Client: I want to understand what makes a minibinder better against alkaline phosphatase from Pseudomonadota. I have two sequences, and the target may be just one domain of the full protein.
Target sequence: MAGTAALSLPGIVQADTSGPFLHGVASGDPDATSIVLWTRVTATGGVTLVGEIAGDPDFATIMARAELPTGPDSDHTVKWLAHGLAPGQAYYYRFKLGTAISPTGRARTLPTGRLDRLGIALASCSNYAFGYFNAYETIAHDPSVDFVLHTGDYIYEYGHDGWGDDVASTIGRRHDPAHEIVSLSDYRRRHAQYKTDAGAQAMHAAHTFLACWDDHESANNPW
Starting binder, 82 residues: MDDDEAEALIERMRRALERILEGVEPSPDDEEPTLRTREREDGGELAAIVYEIPPGPDLEEKVTRVMERFVEKLREAERRSR

Structure prediction before any mutation:
Amino acid sequence: MAGTAALSLPGIVQADTSGPFLHGVASGDPDATSIVLWTRVTATGGVTLVGEIAGDPDFATIMARAELPTGPDSDHTVKWLAHGLAPGQAYYYRFKLGTAISPTGRARTLPTGRLDRLGIALASCSNYAFGYFNAYETIAHDPSVDFVLHTGDYIYEYGHDGWGDDVASTIGRRHDPAHEIVSLSDYRRRHAQYKTDAGAQAMHAAHTFLACWDDHESANNPW
Amino acid sequence: MDDDEAEALIERMRRALERILEGVEPSPDDEEPTLRTREREDGGELAAIVYEIPPGPDLEEKVTRVMERFVEKLREAERRSR
């Protein structure tokens, strides 16, 4: 792991402006009083993240905090089962490694009692490249969405679907590897794939997911 | 995706909806629920569907039909990519 643990040091940040939370944050598997909160950190060896939950996006009052060890054996991911939460509520969460702070996530517990409105988004990775970016970004910025039902790894059969079930992220971690980037069109394809990753990260940060794939996929999915 | 896989996916989505609604009180029979959907289909992009309640006695059936349509769009996208 090339120097990413050193990104907690001010002088090392000069080379890498990405920070150590390159994969964003995500929340899922909610019930009425708990949510699983997730991130992946870029680091060398074992590290311990600090997770924080607040009722407001400015983290004015921390409602829960946890120390979350991770390392190579868990692919530097954390899954924090945050419990003791109130039903039907939005919460904000983040992870810290030293002075580095992840993007802020928003998560919601399942409702109980009388429900006046429910917003559900359906999402999948069925066709690829340029279309993904728009749909995910639209979901991310839609305040009427309470939960996302993600159908998981339903992807095209071509080699580009190497992001199948054993792939932690359903986001375009695969470039179009069949040819090198030799034209402006190829370069623009690379940008479109990158934008898809950003849109998916925004969607995962903004909304809580319920997985709609089988238990085997859920158990092995780093999300 | 064959017919069995499509039905399995729809059933998993239905179970997710059932989990969301498990603690929610049923709406009175005489209250008309409002279901709104927005579908987006753009270059293989899958639709984002958003709906509003209150939940009525037919909500699960109505949402199931939306889920079936969503899965059919997945199957159509798969066929077109060949």
């Amino acid at each position: 792991m090339a120097g990413t643990a050193a990104l907690s040091l001010p002088g090392i940040v000069q080379a890498d402006t990405s920070g150590p939370f390159l994969h964003g944050v995500a929340s899922g598997d909610p019930d009425a009083t708990s949510i699983v909160l997730w991130t992946r950190v870029t680091a060398t060896g074992g590290v311990t993240l600090v997770g924080e939950i607040a009722g407001d996006p400015d983290f004015a009052t921390i409602m829960a905090r946890a120390e979350l060890p991770t390392g190579p054996d868990s692919d530097h991911t954390v899954k924090w089962l945050a419990h003791g939460l109130a039903p039907g509520q939005a919460y904000y969460y983040r992870f810290k490694l030293g002075t580095a702070i992840s993007p802020t996530g928003r998560a919601r517990t399942l409702p109980t009692g009388r429900l006046d409105r429910l917003g559900i988004a359906l999402a999948s990775c069925s066709n690829y490249a340029f279309g993904y970016f728009n749909a995910y970004e639209t979901i991310a910025h839609d305040p009427s969405v309470d939960f996302v039902l993600h159908t998981g790894d339903y992807i095209y059969e071509y080699g580009h679907d190497g992001w199948g079930d054993d792939v932690a992220s359903t986001i375009g971690r695969r470039h179009d590897p069949a040819h090198e980037i030799v034209s402006l069109s190829d370069y623009r394809r690379r940008h479109a794939q990158y934008k898809t990753d950003a849109g998916a990260q925004a969607m995962h940060a903004a909304h809580t997911f319920l997985a709609c794939w089988d238990d085997h996929e859920s158990a092995n999915n780093p999300w | 995706m064959d017919d069995d896989e499509a039905e399995a996916l729809i059933e998993r989505m239905r179970r997710a909806l059932e989990r969301i609604l498990e603690g929610v009180e049923p709406s009175p029979d005489d209250e008309e629920p409002t279901l709104r959907t927005r579908e987006r289909e753009d270059g293989g992009e899958l639709a984002a569907i958003v709906y509003e309640i209150p939940p009525g006695p037919d909500l699960e059936e109505k949402v199931t039909r939306v889920m079936e349509r969503f899965v059919e769009k997945l199957r159509e996208a798969e066929r077109r990519s060949r």
What is this target, and what does its site look like?

Consultant: It is an enzyme that removes phosphate groups from other molecules. At the centre of the site is a target strand, Arg117 to Ser124, whose backbone can pair with a binder strand. On one side is a greasy patch that includes Leu110, Pro111, Phe147, Leu149 and Leu210. On the other is a more polar stretch, Tyr132 to Thr138, with Asp142 close by. The binder faces all this with helix 1, two strands and helix 2. Structures and binding effects here are all a prediction model's reasonable guesses; none of them is a measurement.

Client: Start with helix 1. Binder Arg19 makes a salt bridge with target Asp29 and a hydrogen bond to the backbone of Pro30. If the current lead, which is the starting design, acquires lysine in place of Arg19, which direction does binding move?

Consultant: Probably nowhere; the prediction stays flat, and the lead keeps Arg19. Lys19 holds the same salt bridge and hydrogen bond, and also rests against Leu110. Both side chains are long and positive, which likely explains the tie.

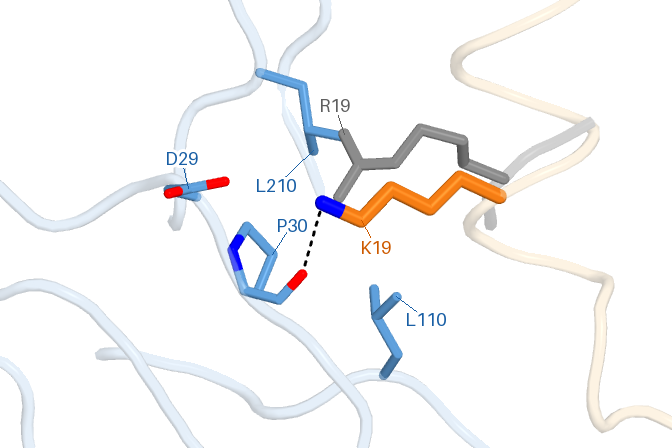
Lysine in place of Arg19 near target Asp29, Pro30, Leu110 and Leu210, with the old side chain gray, the new one orange and the target blue. Only one of the repeated predictions is pictured each time, with dashes for its possible hydrogen bonds; a bond that most other predictions lack is treated as absent in the text.

Client: Next is methionine in place of Tyr51, in strand 2. The tyrosine only grazes Leu118 and Gly119. Before I put it on the order sheet, does it hurt binding?

Consultant: No, it is predicted to help, so Met51 joins the current lead. Met51 now lies against Ile120 and Leu122, and its backbone pairs with Ile120. Next to it, Ile49 pairs with Leu122, while Val50 gives up its own pairing with Ile120. A flexible, greasy side chain probably suits this greasy strand better than tyrosine does.

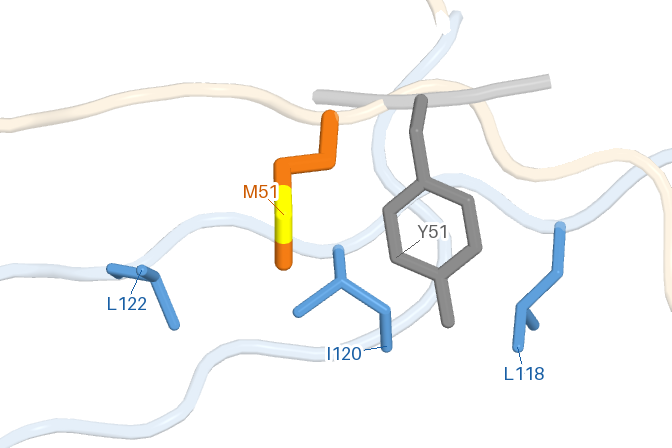
Methionine in place of Tyr51, beside target Leu118, Ile120 and Leu122.

Client: Now a candidate with three swaps: serine in place of Ala16, tyrosine in place of Arg19 and aspartate in place of Pro28. In this lead's model, Ala16 sits against Leu149 and Leu210, Arg19 makes only light contact with Pro30, Leu110 and Leu210, and Pro28 brushes Arg114. Does it bind better or worse than the lead?

Consultant: Worse than the lead, by prediction, so none of the three is kept. Ser16 loses Leu210, and Asp28 has no lasting contact. Tyr19 actually gains some, touching Leu110, Leu210 and Trp213 and bonding to the backbone of Pro30. A polar serine in a greasy spot may be part of the cost, but the swaps can't be separated.

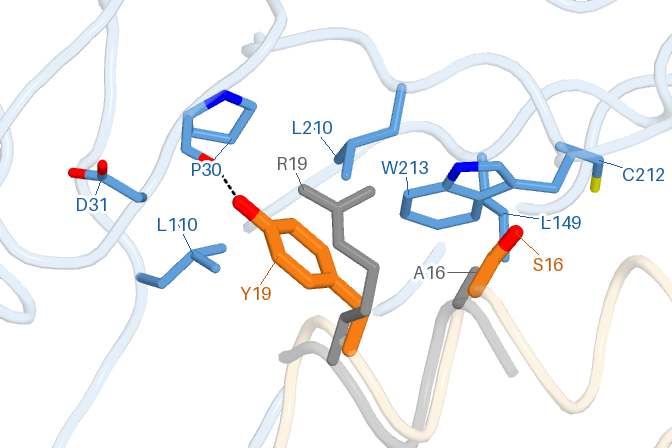
Tyrosine in place of Arg19 and serine in place of Ala16, near target Leu110, Leu149, Leu210 and Trp213.

Client: Another triple: leucine in place of Arg12, threonine in place of Met13 and tryptophan in place of Glu78. Arg12 lies against Cys212 and Trp213, Met13 against Thr151, and Glu78 touches nothing steadily. Tighter, looser or the same?

Consultant: Much looser, by prediction; the lead stands. The binder shifts in the model. Leu12 turns to Tyr154, Thr13 meets Leu149, and Trp78 still finds no lasting partner. Arg40 also loses its salt bridge with Asp142. Losing the positive charge at 12 and the greasy bulk at 13 may both matter, but no single swap can be blamed.

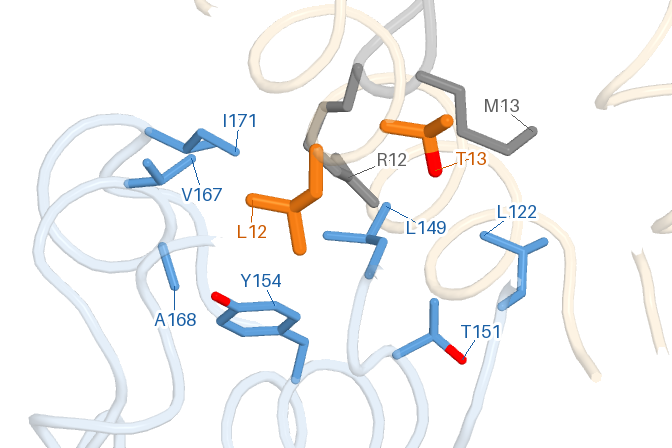
Leucine in place of Arg12 and threonine in place of Met13, near target Leu149, Thr151 and Tyr154.

Client: Let's try strand 1. Asp42 sits against Tyr132, Asn134 and Ala135, and its side chain bonds to the backbone of Ala135. Is binding impaired by glutamate in place of Asp42?

Consultant: Yes, the model expects it to be impaired, and Asp42 stays. Glu42 keeps only Asn134. The charge is unchanged, so the extra length is the likely problem.

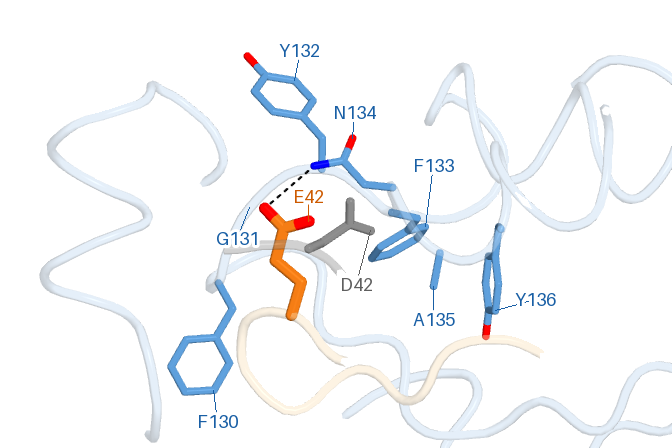
Glutamate in place of Asp42, near target Tyr132, Asn134 and Ala135.

Client: Quick sanity check on a bolder candidate: lysine in place of Asp42, phenylalanine in place of Ile49 and aspartate in place of Phe70. Besides those Asp42 contacts, Ile49 pairs by backbone with Leu122, and Phe70, on helix 2, covers Leu122, Ala123 and Ser124. Gain, loss or wash?

Consultant: A large loss, as predicted, and nothing carries over. Lys42 hardly meets Asn134, Phe49 pairs with Ile120 instead of Leu122, and Asp70 keeps only Leu122. Putting a charge where Phe70 covered greasy residues is a plausible cost, though the three swaps share the blame.

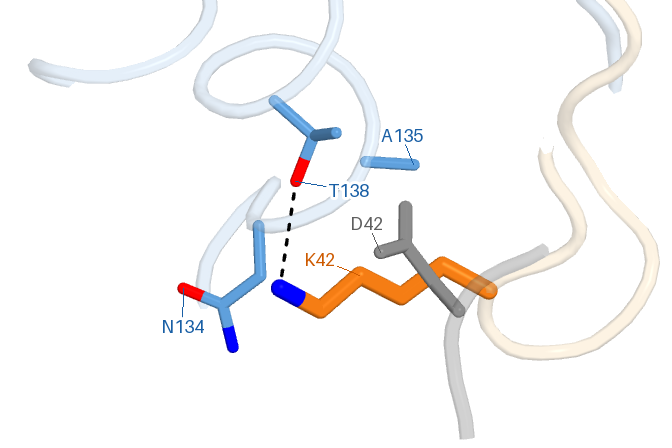
Lysine in place of Asp42, near target Asn134, Ala135 and Thr138, with the old binder laid onto the new pose.

Client: Here is a quieter one. Thr34, in a loop, has no lasting contact with the target. If the current lead acquires valine there, which way does binding move?

Consultant: Downward, most likely, so Thr34 remains. Val34 touches nothing steadily either, but the modelled pose shifts: Arg12 leaves Trp213, and Arg38 trades its hydrogen bond with Ser144 for contact with Thr138. The contacts don't show why this swap would cause that.

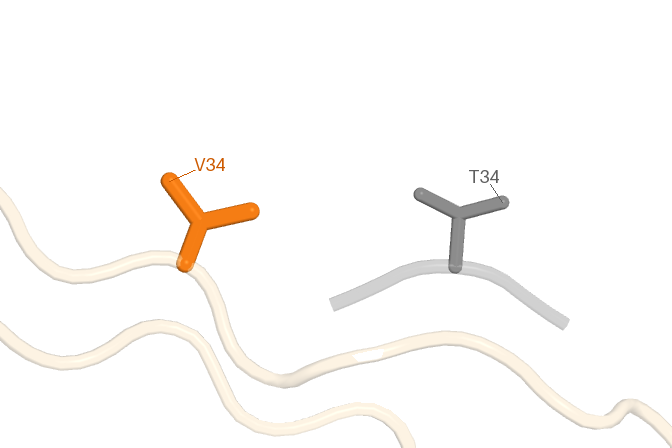
Valine in place of Thr34, with the old binder laid onto the new pose and no target residue close enough to draw.

Client: Back to strand 2. Ile53 pairs by backbone with Leu118 and its side chain rests on Ile120. Before I put valine in place of Ile53 on the order sheet, does it hurt binding?

Consultant: Yes, binding is predicted to suffer, and Ile53 stays. The pairing with Leu118 survives, but the contact with Ile120 goes. Valine is one carbon smaller, which probably leaves that contact short.

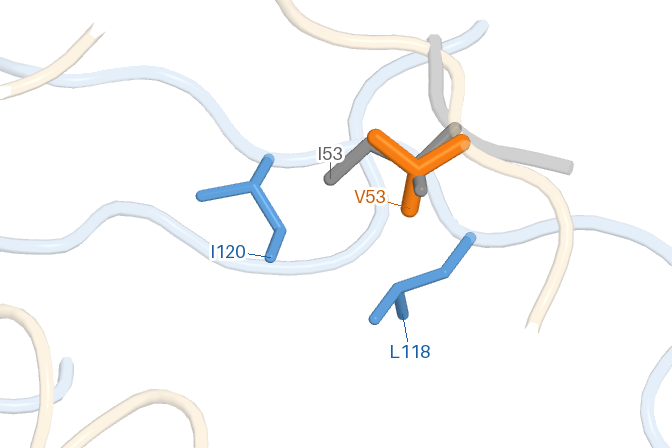
Valine in place of Ile53, beside target Leu118 and Ile120.

Client: Now lysine in place of Arg19 again, together with isoleucine in place of Val24 and isoleucine in place of Pro55. Val24 touches Pro111 and Leu115; Pro55 touches Leu115, Asp116 and Arg117. Better or worse than the lead?

Consultant: Better than the lead, by prediction, so all three swaps join Met51 in the new lead. Lys19 holds Asp29 and the backbone of Pro30, Ile24 adds Thr112, and Ile55 adds a backbone pairing with Asp116. Proline has no backbone N-H to offer, so that pairing may help. Still, the gain belongs to the trio; only the lysine has been tried alone, and it was neutral on the starting design.

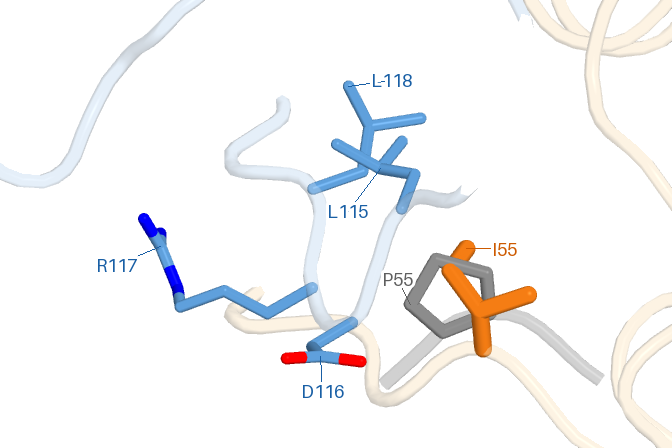
Isoleucine in place of Pro55, near target Leu115, Asp116, Arg117 and Leu118.

Client: Does the new lead change the picture at Ile53? It now rests on both Leu118 and Ile120 and still pairs with Leu118. Give me a verdict on valine there: tighter, looser or the same?

Consultant: Much looser, the model suggests, so Ile53 stays. Val53 keeps the pairing and Leu118 but again loses Ile120. Ala16 also loses Leu210, and Asp42 its bond to the backbone of Ala135. The smaller side chain is again the likeliest cause.

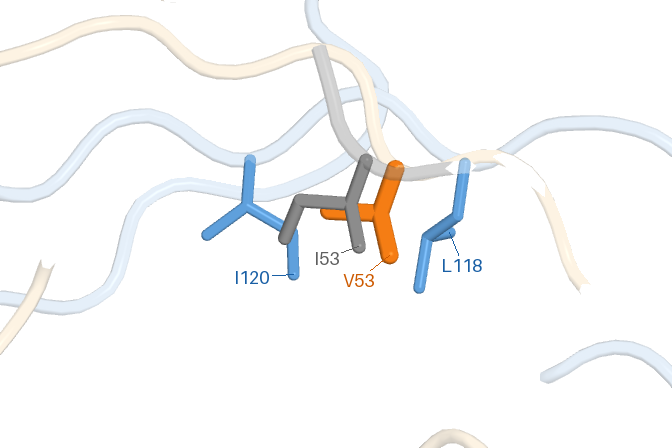
Valine in place of Ile53 on the newer lead, beside target Leu118 and Ile120.

Client: What about changing the strand more widely: threonine in place of Ile49, isoleucine in place of Met51 and valine in place of Ile53? Residues 49, 51 and 53 pair with Leu122, Ile120 and Leu118. Met51 also covers Ile120 and Leu122, and Ile53 covers Leu118 and Ile120. Is binding impaired?

Consultant: Yes, badly, by prediction, and the lead is unchanged. All three pairings persist, but Ile51 keeps only Leu122 and Val53 loses both its side-chain contacts. Intact backbone pairing apparently isn't enough without greasy cover, though the share of each swap is unknown.

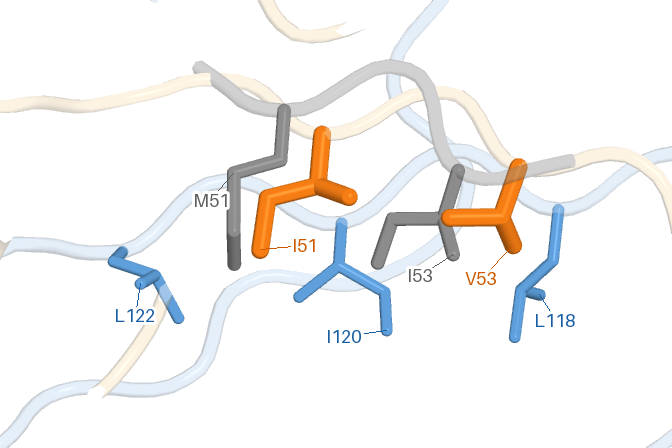
Isoleucine in place of Met51 and valine in place of Ile53, beside target Leu118, Ile120 and Leu122.

Client: Let's revisit glutamate in place of Asp42. In this lead, Asp42 touches Gly131, Tyr132, Asn134 and Ala135 and bonds to the backbone of Phe133, Asn134 and Ala135. Gain, loss or wash?

Consultant: A wash, by prediction, so Asp42 simply stays. Glu42 keeps most of the contacts, including a bond to the backbone of Ala135, and adds one to Asn134 itself. The same negative charge seems to find enough partners this time, unlike on the earlier lead.

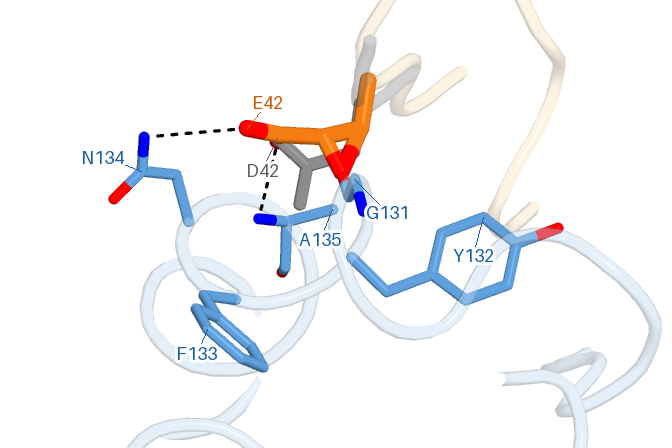
Glutamate in place of Asp42 on the newer lead, near target Gly131, Tyr132, Phe133, Asn134 and Ala135.

Client: Test Met51 by itself, then. It pairs with Ile120 and covers Ile120 and Leu122. If the current lead acquires isoleucine there, which direction does binding move?

Consultant: Downward, most likely, so Met51 holds its place. Ile51 keeps the pairing and Leu122 but loses its side-chain contact with Ile120. Both residues are greasy, so the shorter, branched shape is the likely difference.

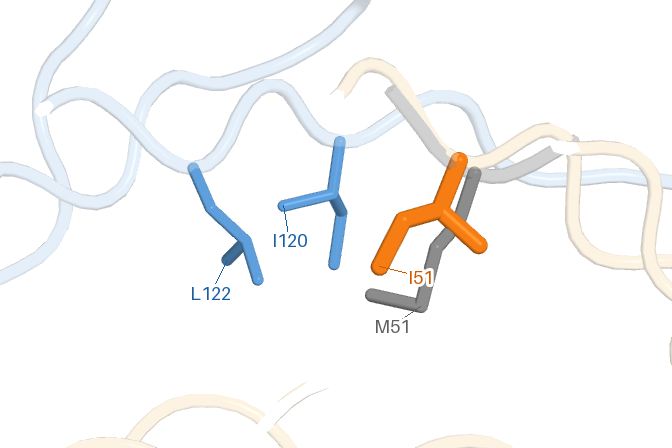
Isoleucine in place of Met51, beside target Ile120 and Leu122.

Client: Next, asparagine in place of Arg40, leucine in place of Glu52 and glutamate in place of Leu74. Arg40 lies along Ala135 and Thr138, Glu52 touches Ser144, and Leu74 touches Ser124. Does this candidate hurt binding?

Consultant: Yes, binding is predicted to suffer heavily, and none of it is kept. There are new contacts: Asn40 bonds to the backbone of Tyr132, Leu52 reaches Arg117, and Glu74 bonds with Ser124 and Thr151. But Ala16 loses Leu210 and Ile20 loses Leu118. The contacts don't say which swap does the damage.

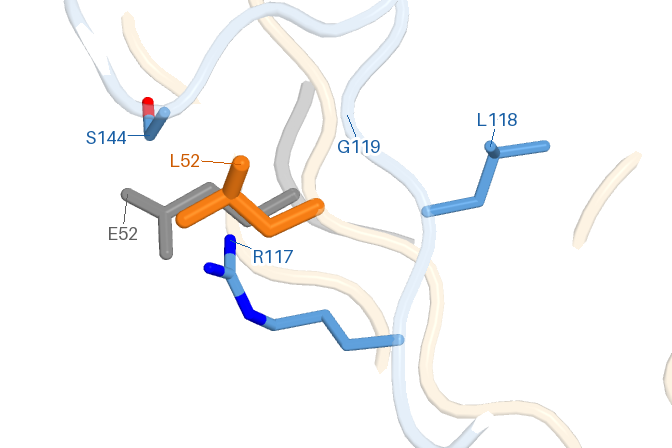
Leucine in place of Glu52, near target Arg117, Leu118, Gly119 and Ser144.

Client: And asparagine in place of Lys19, valine in place of Ile55 and tyrosine in place of Phe70? Lys19 holds Asp29 and Pro30, Ile55 pairs with Asp116 and touches Leu115 and Arg117, and Phe70 covers Leu122, Ala123, Ser124 and Thr151. Better or worse than the lead?

Consultant: Far worse, by prediction, so all three originals stay. Asn19 loses the salt bridge and the bond to Pro30, while Val55 and Tyr70 keep most of their contacts. The missing positive charge at 19 is a reasonable suspect, not a proven one.

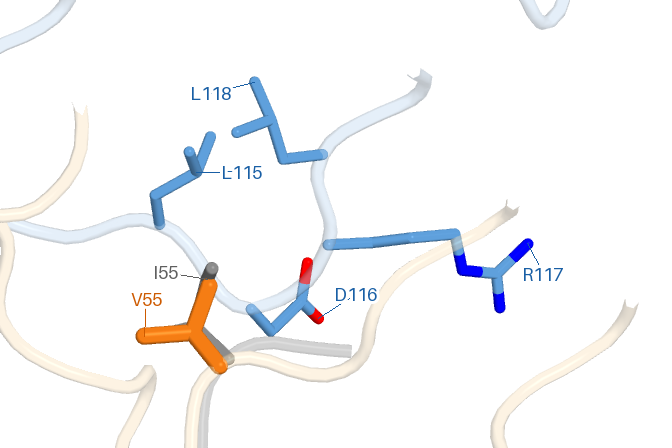
Valine in place of Ile55, near target Leu115, Asp116, Arg117 and Leu118.

Client: Glu45, in strand 2, touches only Asn127. Give me a verdict on arginine in place of Glu45: tighter, looser or the same?

Consultant: The same, by prediction, so Glu45 stays by default. Arg45 merely skims Phe130. Even a reversed charge changes little, probably because this side chain has so little to do here.

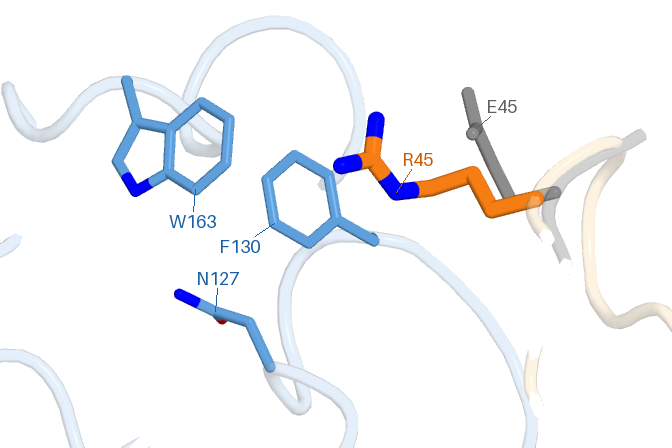
Arginine in place of Glu45, near target Asn127, Phe130 and Trp163.

Client: Ala47 pairs by backbone with Ser124. Is binding impaired by valine in place of Ala47?

Consultant: Yes, the model expects it to be impaired, and Ala47 stays. The pairing remains, but on helix 1 Met13 loses Cys212, Ala16 loses Leu210 and Lys19 loses its bond to Pro30. The bulkier side chain may disturb the fit, although a few contacts are gained too.

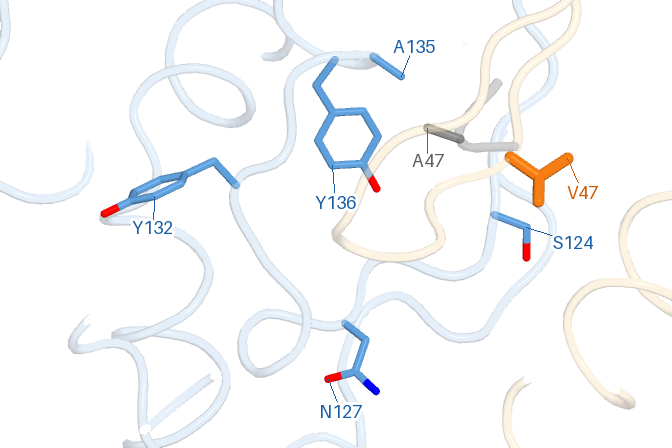
Valine in place of Ala47, near target Ser124, Asn127, Tyr132, Ala135 and Tyr136.

Client: So which design comes out on top?

Consultant: The one carrying Lys19, Ile24, Met51 and Ile55, which is predicted to bind better than the starting design.
Final sequence: MDDDEAEALIERMRRALEKILEGIEPSPDDEEPTLRTREREDGGELAAIVMEIPIGPDLEEKVTRVMERFVEKLREAERRSR

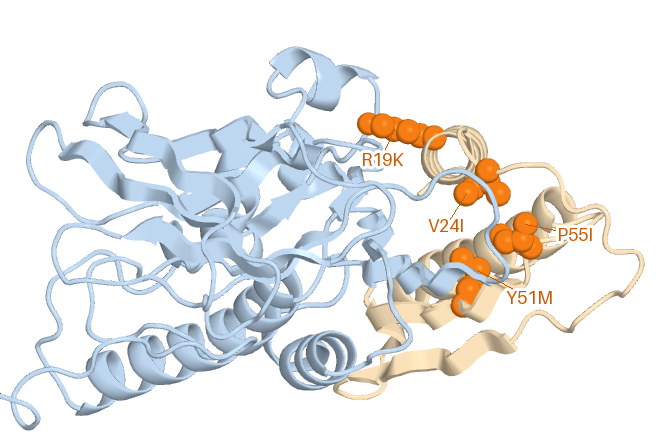
The whole final complex, target pale blue and binder pale orange, with the side chains that differ from the start as orange spheres.

Client: What does this target want from a binder?

Consultant: The predictions favor a strand that pairs with Leu118, Ile120 and Leu122 and also covers them with well-sized greasy side chains. Methionine at 51 beats both tyrosine and isoleucine, and isoleucine at 53 beats valine on both leads. Position 47 favors small alanine over valine.

On helix 1, position 19 suits a long, positive side chain that can reach Asp29 and Pro30; arginine and lysine look equal there. Ala16 and Ile20 sit in the greasy patch, and Arg12 and Met13 lie beside Cys212 and Thr151. Changes at 12, 13 and 16 came only in losing groups, so keeping those residues is sensible but not proven. The same holds for greasy cover from Phe70 and Leu74 on helix 2. Isoleucine at 24 and 55 is favored only as part of a winning group.

On strand 1, position 42 wants a negative charge facing Tyr132 to Ala135. Aspartate is the safer choice, since glutamate is worse on one lead and equal on the other. Position 45 is forgiving.

What to avoid is trimming the greasy side chains over the central strand, adding bulk at 47, or assuming that a residue without contacts is free to change: valine at 34 is predicted to cost binding for reasons the contacts don't reveal.